A lone tyrosine, set beside a histidine, marked one edge of a largely helical site rich in acidic and aliphatic side chains on the target, a DUF3969 family protein from [Ruminococcus] lactaris.

Target sequence: MKTSNKKVNEKIILLSIIGSLDAIKEEAVSIDEIEKFLFSPHIYHKLKQKGYSGDILQIIEEGCELEDIFSLLPDKFDGVIDNMRRKSLLLLKNYEEYNHFFWLDE

Starting nanobody, numbered sequentially: QVQLVETGGGLVQAGGSLRLSCATSGFSAKGLTKGWYRQAPGKERELVASISAVENTEYADSVKGRFTISRDNAKNTISLEMNSLKPDDTAVYYCNIRFPLLPDVQNWGQGTQVTVSS

Predicted complex (target, then binder):
């Protein structure tokens, strides 16, 4: 892990969650791809081991259910996506403004 | 439609072992929270063990160290390995799949009887 402020990383993760949910909803990426990239047990446990926010971990865990919800309860899928997105946006509002020039340099 | 079928129940002597299995028909339930519950005569149904979408496990205090929940995504099954069985473990055991974000949507099996004799 590069030098990191955990709160900065949490903000980046929340932005990635929101972007991924929008991309899934608009069919720009498949659920399967995002479950490998972000919404996986592997990602969940790495973040938990590093002490990341329980609220973020909960959303990652919810994301692991998306393919099954799409397959089994397709009429509920959009509502689940919207609920996760709203929660992520509310959490994001509690993070401080990012003020680095180049986030990739950290 | 989701269907759950429990197998592996039966009569066993105290100190013995059983393995319960729960098959889900027509789909992989790899991302769902799954649980084993039990109900003894005259008692409320209680959680025995659960495994979450991220493979976190939870056990009732009365079964910790004796019972192990696992899943096999290739066989589309959820199992409960029960060791060191006691007469107090006698109950109908139910498999359950639930969606934490949709708490009103739950799926239960028909149950399998486990009887532990002294």
């Amino acid at each position: 892990m590069k030098t990191s402020n955990k709160k900065v990383n949490e903000k980046i993760i929340l932005l990635s969650i929101i972007g991924s949910l929008d991309a899934i909803k608009e069919e720009a990426v498949s659920i399967d791809e995002i479950e490998k990239f972000l919404f996986s047990p592997h990602i969940y446990h790495k973040l938990k081991q590093k002490g990341y926010s329980g609220d973020i971990l909960q959303i990652i865990e919810e994301g692991c259910e998306l393919e099954d919800i799409f397959s089994l309860l397709p009429d509920k899928f959009d509502g689940v996506i919207d609920n996760m997105r709203r929660k992520s946006l509310l959490l994001l509002k509690n993070y401080e403004e990012y003020n680095h020039f180049f986030w990739l340099d950290e | 439609q989701v269907q759950l079928v429990e197998t592996g129940g039966g009569l066993v002597q105290a100190g013995g072992s059983l393995r319960l299995s729960c098959a889900t028909s027509g789909f992989s339930a790899k991302g769902l929270t799954k649980g084993w519950y039990r109900q003894a005569p005259g008692k409320e149904r209680e959680l025995v063990a659960s495994i979450s979408a991220v493979e976190n496990t939870e056990y009732a205090d009365s079964v910790k160290g004796r019972f192990t929940i696992s899943r096999d995504n290739a066989k589309n099954t959820i199992s409960l390995e029960m060791n060191s069985l006691k007469p107090d473990d006698t109950a109908v055991y139910y498999c359950n799949i639930r969606f934490p974000l949709l708490p009103d949507v739950q799926n239960w099996g028909q149950g399998t009887q486990v009887t532990v004799s002294s």

All structures and binding outcomes were computed, and none was measured. Each variant was built on, and compared with, the best design so far, termed the reference.

The first substitution, N107->F, replaced a CDR3 residue with no steady target contact. Association was predicted to be favored over the starting design, and F107 was kept. It formed no steady contact either, leaving the gain unexplained.

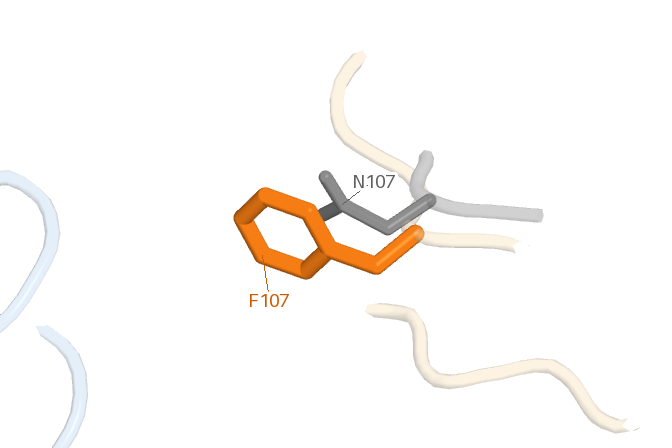
N107->F, with no target residue near enough to draw; close-ups show old side chains in gray, new ones in orange and target residues in blue. Only one of the repeated predictions is pictured each time, with dashes for its possible hydrogen bonds; the discussion ignores those that don't recur across predictions.

P100->N removed a CDR3 proline that rested against target E65. It left the nanobody a much stronger predicted binder and was carried forward. The backbones of N100 and neighboring L101 now hydrogen-bonded to E65, and L101 reached target I69. Proline lacks an amide hydrogen, so replacing it probably supplied a donor and let the loop settle.

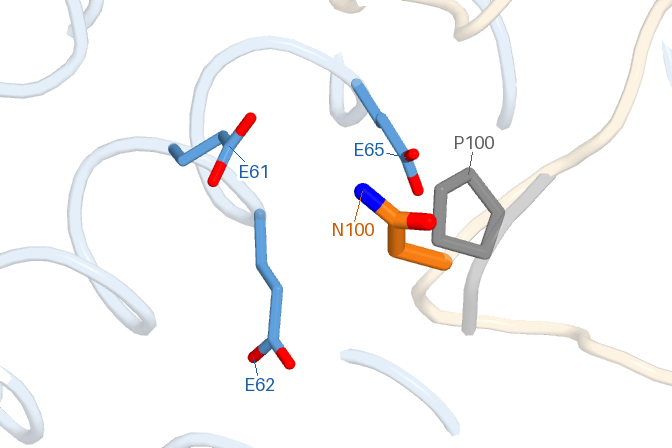
P100->N beside target E61, E62 and E65.

G31->V/L32->F/V54->F/N56->D altered CDR1, where G31 bonded to target D68 and L32 touched E65 and D68, and CDR2, where V54 met target P41, Y44, H45 and E61 and N56 bonded to Y44. The binder ended up with far worse predicted binding. D56 gained a salt bridge to target K48, but the hydrogen bonds from positions 31, 52, 54 and 56 to D68, E61, H45 and Y44 disappeared. The added bulk may have displaced both loops.

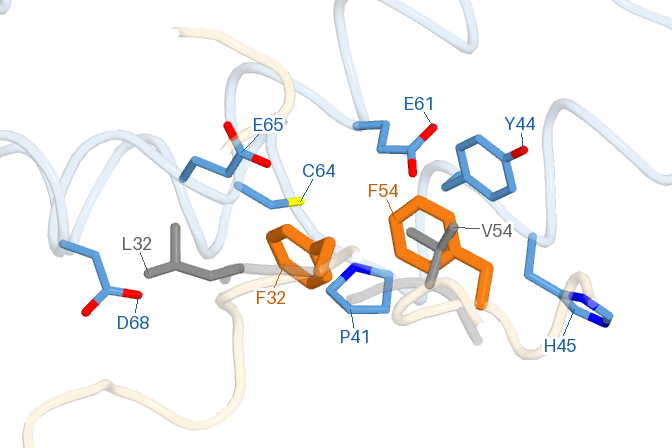
V54->F and L32->F among target P41, Y44, H45, E61, E65 and D68.

L101->I reshaped a CDR3 side chain lying against target E62, I69, V80 and M84. Modelled association was disfavored relative to the reference. Isoleucine retained the backbone bond to E65 but lost I69, suggesting that branching next to the backbone fitted this hydrophobic patch less well.

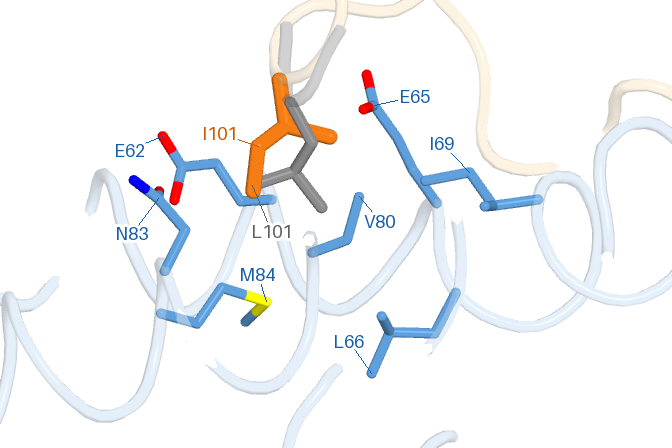
L101->I near target E62, I69, V80 and M84.

A29->K/K30->H/L32->K/L101->T changed that leucine again, along with three CDR1 residues, of which A29 and K30 grazed target D68 and L32 contacted it and E65. The set left a much weaker predicted binder. K29 formed salt bridges to target D32 and E35, and K32 to D68, but T101 lost I69 and M84. Exposed charge pairs may have been poor compensation for hydrophobic burial.

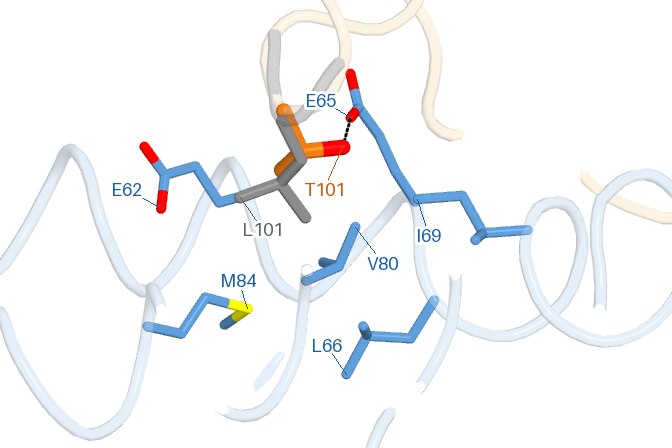
L101->T near target E62, E65, I69, V80 and M84.

As for A29->L, at a position only brushing target D68, the binder was predicted to bind about as well as before, and the reference stood. L29 touched target L72 and made a backbone bond to D68, additions that apparently counted for little.

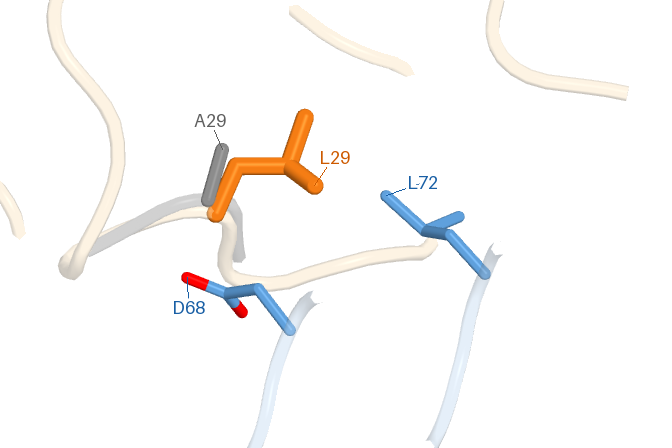
A29->L beside target D68 and L72.

N56->D/F99->N/L101->Y/L102->I replaced the partner of target Y44 and three CDR3 residues that together covered target I69, L73, K76, V80 and M84. Predicted association was strongly disfavored. D56 and N99 found polar partners, but of those five target residues the new side chains held only L73, and N100 lost its bond to E65. Uncovering the hydrophobic patch was a likely cause.

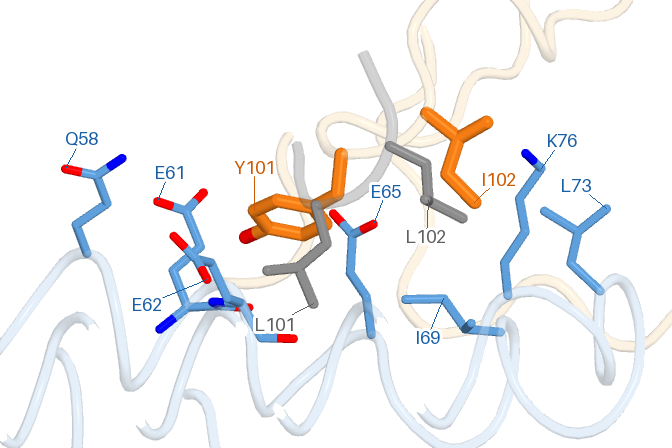
L101->Y and L102->I with target E62, E65, I69, L73 and K76.

V54->L enlarged the CDR2 residue that sat against target P41, Y44 and E61 and bonded through its backbone to H45. This left a weaker predicted binder. Leucine kept all the same partners, so the contacts did not explain the decline, although a tight space suited to valine was plausible.

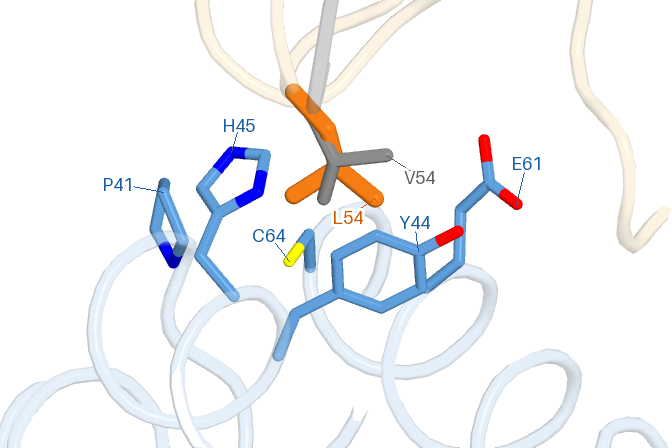
V54->L among target P41, Y44, H45 and E61.

With L101->Y alone, replacing the leucine that spanned target E62, I69, V80 and M84, the binder ended up far worse in modelled binding. Tyrosine lay toward target Q58, E61 and E62, hydrogen-bonding to E61 and abandoning I69, V80 and M84. The ring was probably too large for the space leucine had filled.

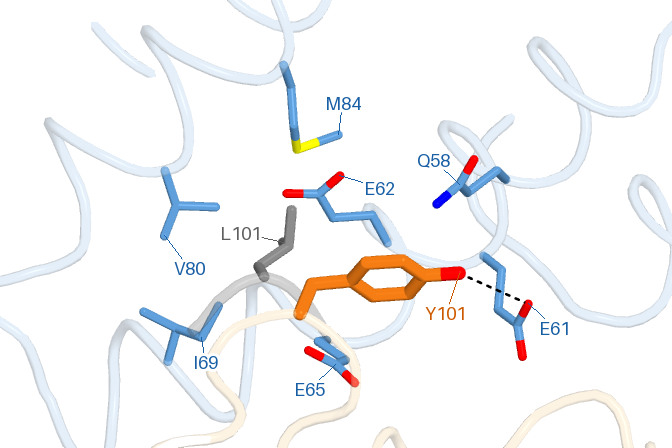
L101->Y with target Q58, E61, E62, I69, V80 and M84.

A29->F/E55->G/N100->P/F107->N changed three residues with little or no target contact and one, N100, that bonded to target E65. Computed association was heavily disfavored. With both earlier gains reversed, positions 100 and 101 lost their backbone bonds to E65 and L101 lost I69. This was consistent with proline hindering the loop, though the other substitutions may have contributed.

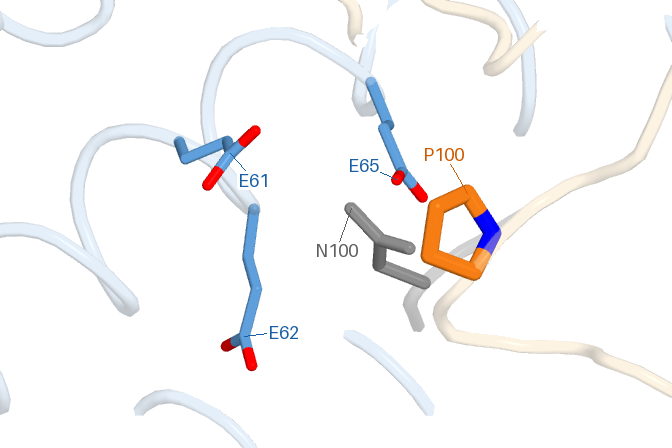
N100->P beside target E61, E62 and E65.

A29->G/G31->K/V54->M/V105->F involved two CDR1 residues near target D68, the valine beside target Y44 and a CDR3 contact with target L73. The combination left a weaker predicted binder. K31 paired with target E35, M54 added C64 and F105 added K76, but position 31 no longer bonded to D68. That loss, or crowding at position 54, may have outweighed the additions.

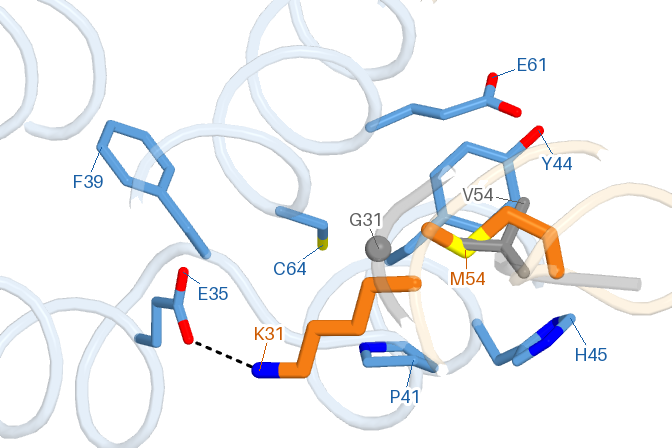
V54->M and G31->K with target E35, P41, Y44, H45 and C64.

A29->L/S52->T/N56->R/N100->L replaced the alanine near target D68 and three residues hydrogen-bonded to target E61, Y44 and E65, respectively. Predicted binding improved, and all four were carried into the new reference. T52 kept its bond to E61 while pressing against it, R56 exchanged Y44 for a salt bridge to E61, and L29 touched target L72. L100 preserved the backbone bond to E65 and lay along target E61, E62 and E65, whose methylene groups offer nonpolar surface. Fuller engagement of these glutamates probably helped, but no single substitution could be credited.

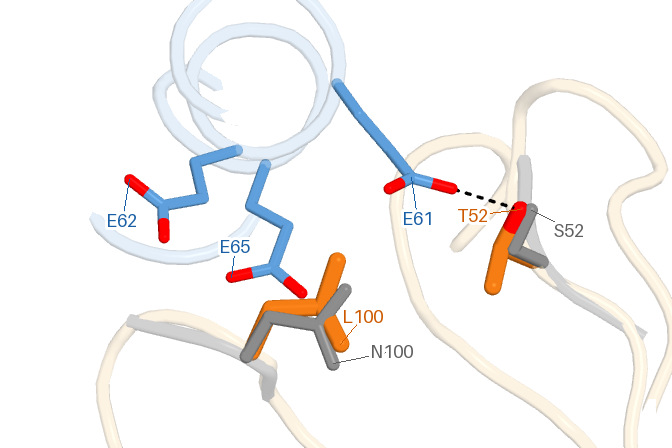
N100->L and S52->T against target E61, E62 and E65.

For K30->I, at a CDR1 lysine that skimmed target E35 and D68, predicted association was on par with the reference, which was retained. Isoleucine also just brushed D68, suggesting that the lysine's charge had contributed little.

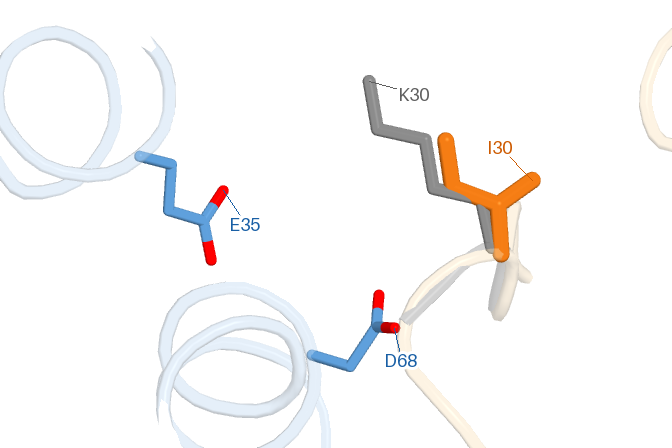
K30->I near target E35 and D68.

F27->S/K30->W/G31->S/L102->I altered that peripheral lysine, the CDR1 contacts with target L72 and D68, and the leucine against target I69, K76 and V80. It left a weaker predicted binder. I102 kept its partners, S31 bonded to D68 and C64 of the target, and W30 reached P41. However, S27 scarcely met target L72, and binder V2 and L29 lost it too, so the dispersal of this hydrophobic cluster was a plausible cause.

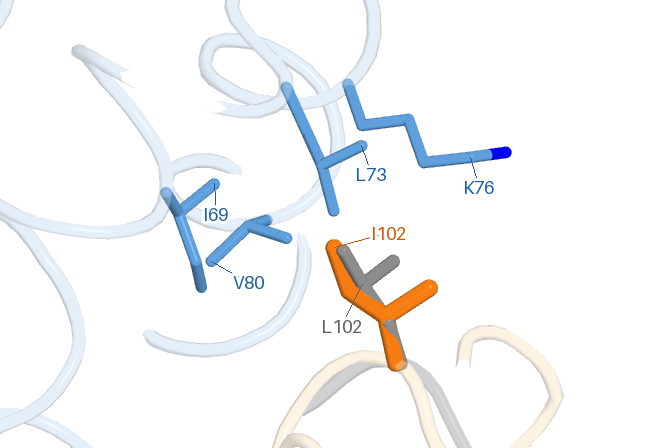
L102->I among target I69, L73, K76 and V80.

F27->W/G31->N/T52->G/L102->T again changed the residues facing target L72, D68 and the I69 patch, together with the threonine bonded to target E61. The binder ended up binding far worse in the prediction. W27 left L72, N31 traded D68 for target C64, G52 made no steady contact and T102 only skimmed the patch. Several anchors loosened together, and their individual costs could not be separated.

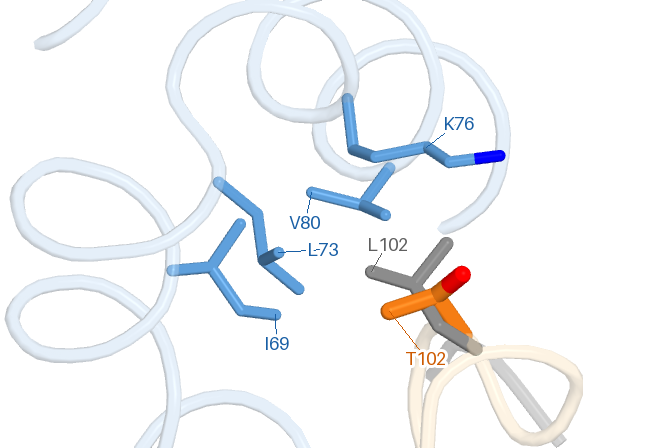
L102->T near target I69, L73, K76 and V80.

G31->R/T52->S/A53->S/L101->V replaced residues touching target D68, E61, C64 and the patch containing M84, respectively. Predicted association was strongly disfavored. R31 kept the D68 bond and added a salt bridge to target E35, and both serines bonded to E61. Yet V101 fell short of M84, while L100 lost its packing against E65 and L102 against I69. Looser CDR3 packing probably outweighed the polar gains.

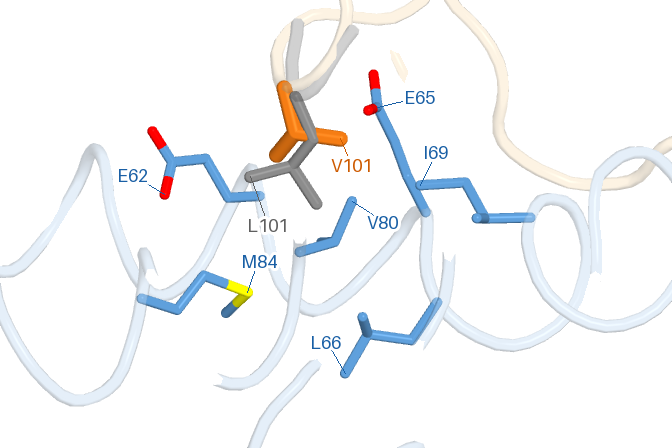
L101->V near target E62, I69, V80 and M84.

The best design overall carried A29->L/S52->T/N56->R/P100->L/N107->F and was predicted to bind far better than the starting nanobody, with a confidently modelled interface.

Final sequence: QVQLVETGGGLVQAGGSLRLSCATSGFSLKGLTKGWYRQAPGKERELVASITAVERTEYADSVKGRFTISRDNAKNTISLEMNSLKPDDTAVYYCNIRFLLLPDVQFWGQGTQVTVSS

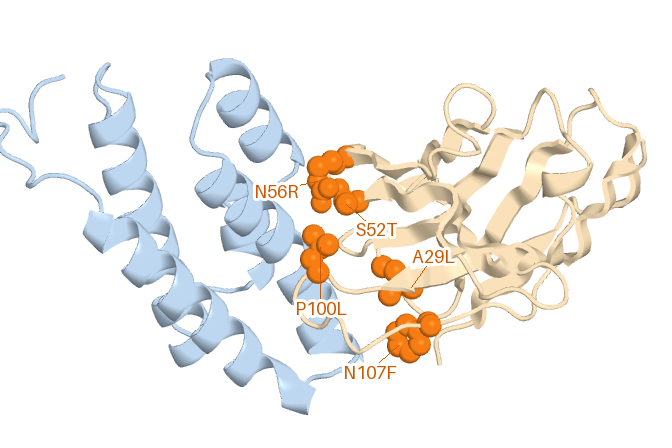
The final complex, with the target in pale blue, the binder in pale orange and side chains differing from the start as orange spheres.

Taken together, the predictions favored a hydrophobic CDR3, with binder F99, L101, L102 and V105 covering target I69, L73, V80 and M84. Leucine at 101 was preferred to both isoleucine and tyrosine in single substitutions. Position 100 was best served by a residue whose backbone could donate a hydrogen bond to target E65, as asparagine and leucine could and proline could not. In CDR2, the favored arrangement placed a compact valine at 54 against target P41 and Y44, with a hydroxyl at 52 and arginine at 56 addressing E61. In CDR1, it retained G31 bonded to target D68 and F27 against L72, although these were tested only in combinations. Positions 29 and 30 tolerated aliphatic substitutions, and F107 helped for no evident reason. The predictions argued against enlarging residue 54, and against giving up CDR3 packing or backbone hydrogen bonds for salt bridges at the rim of the site.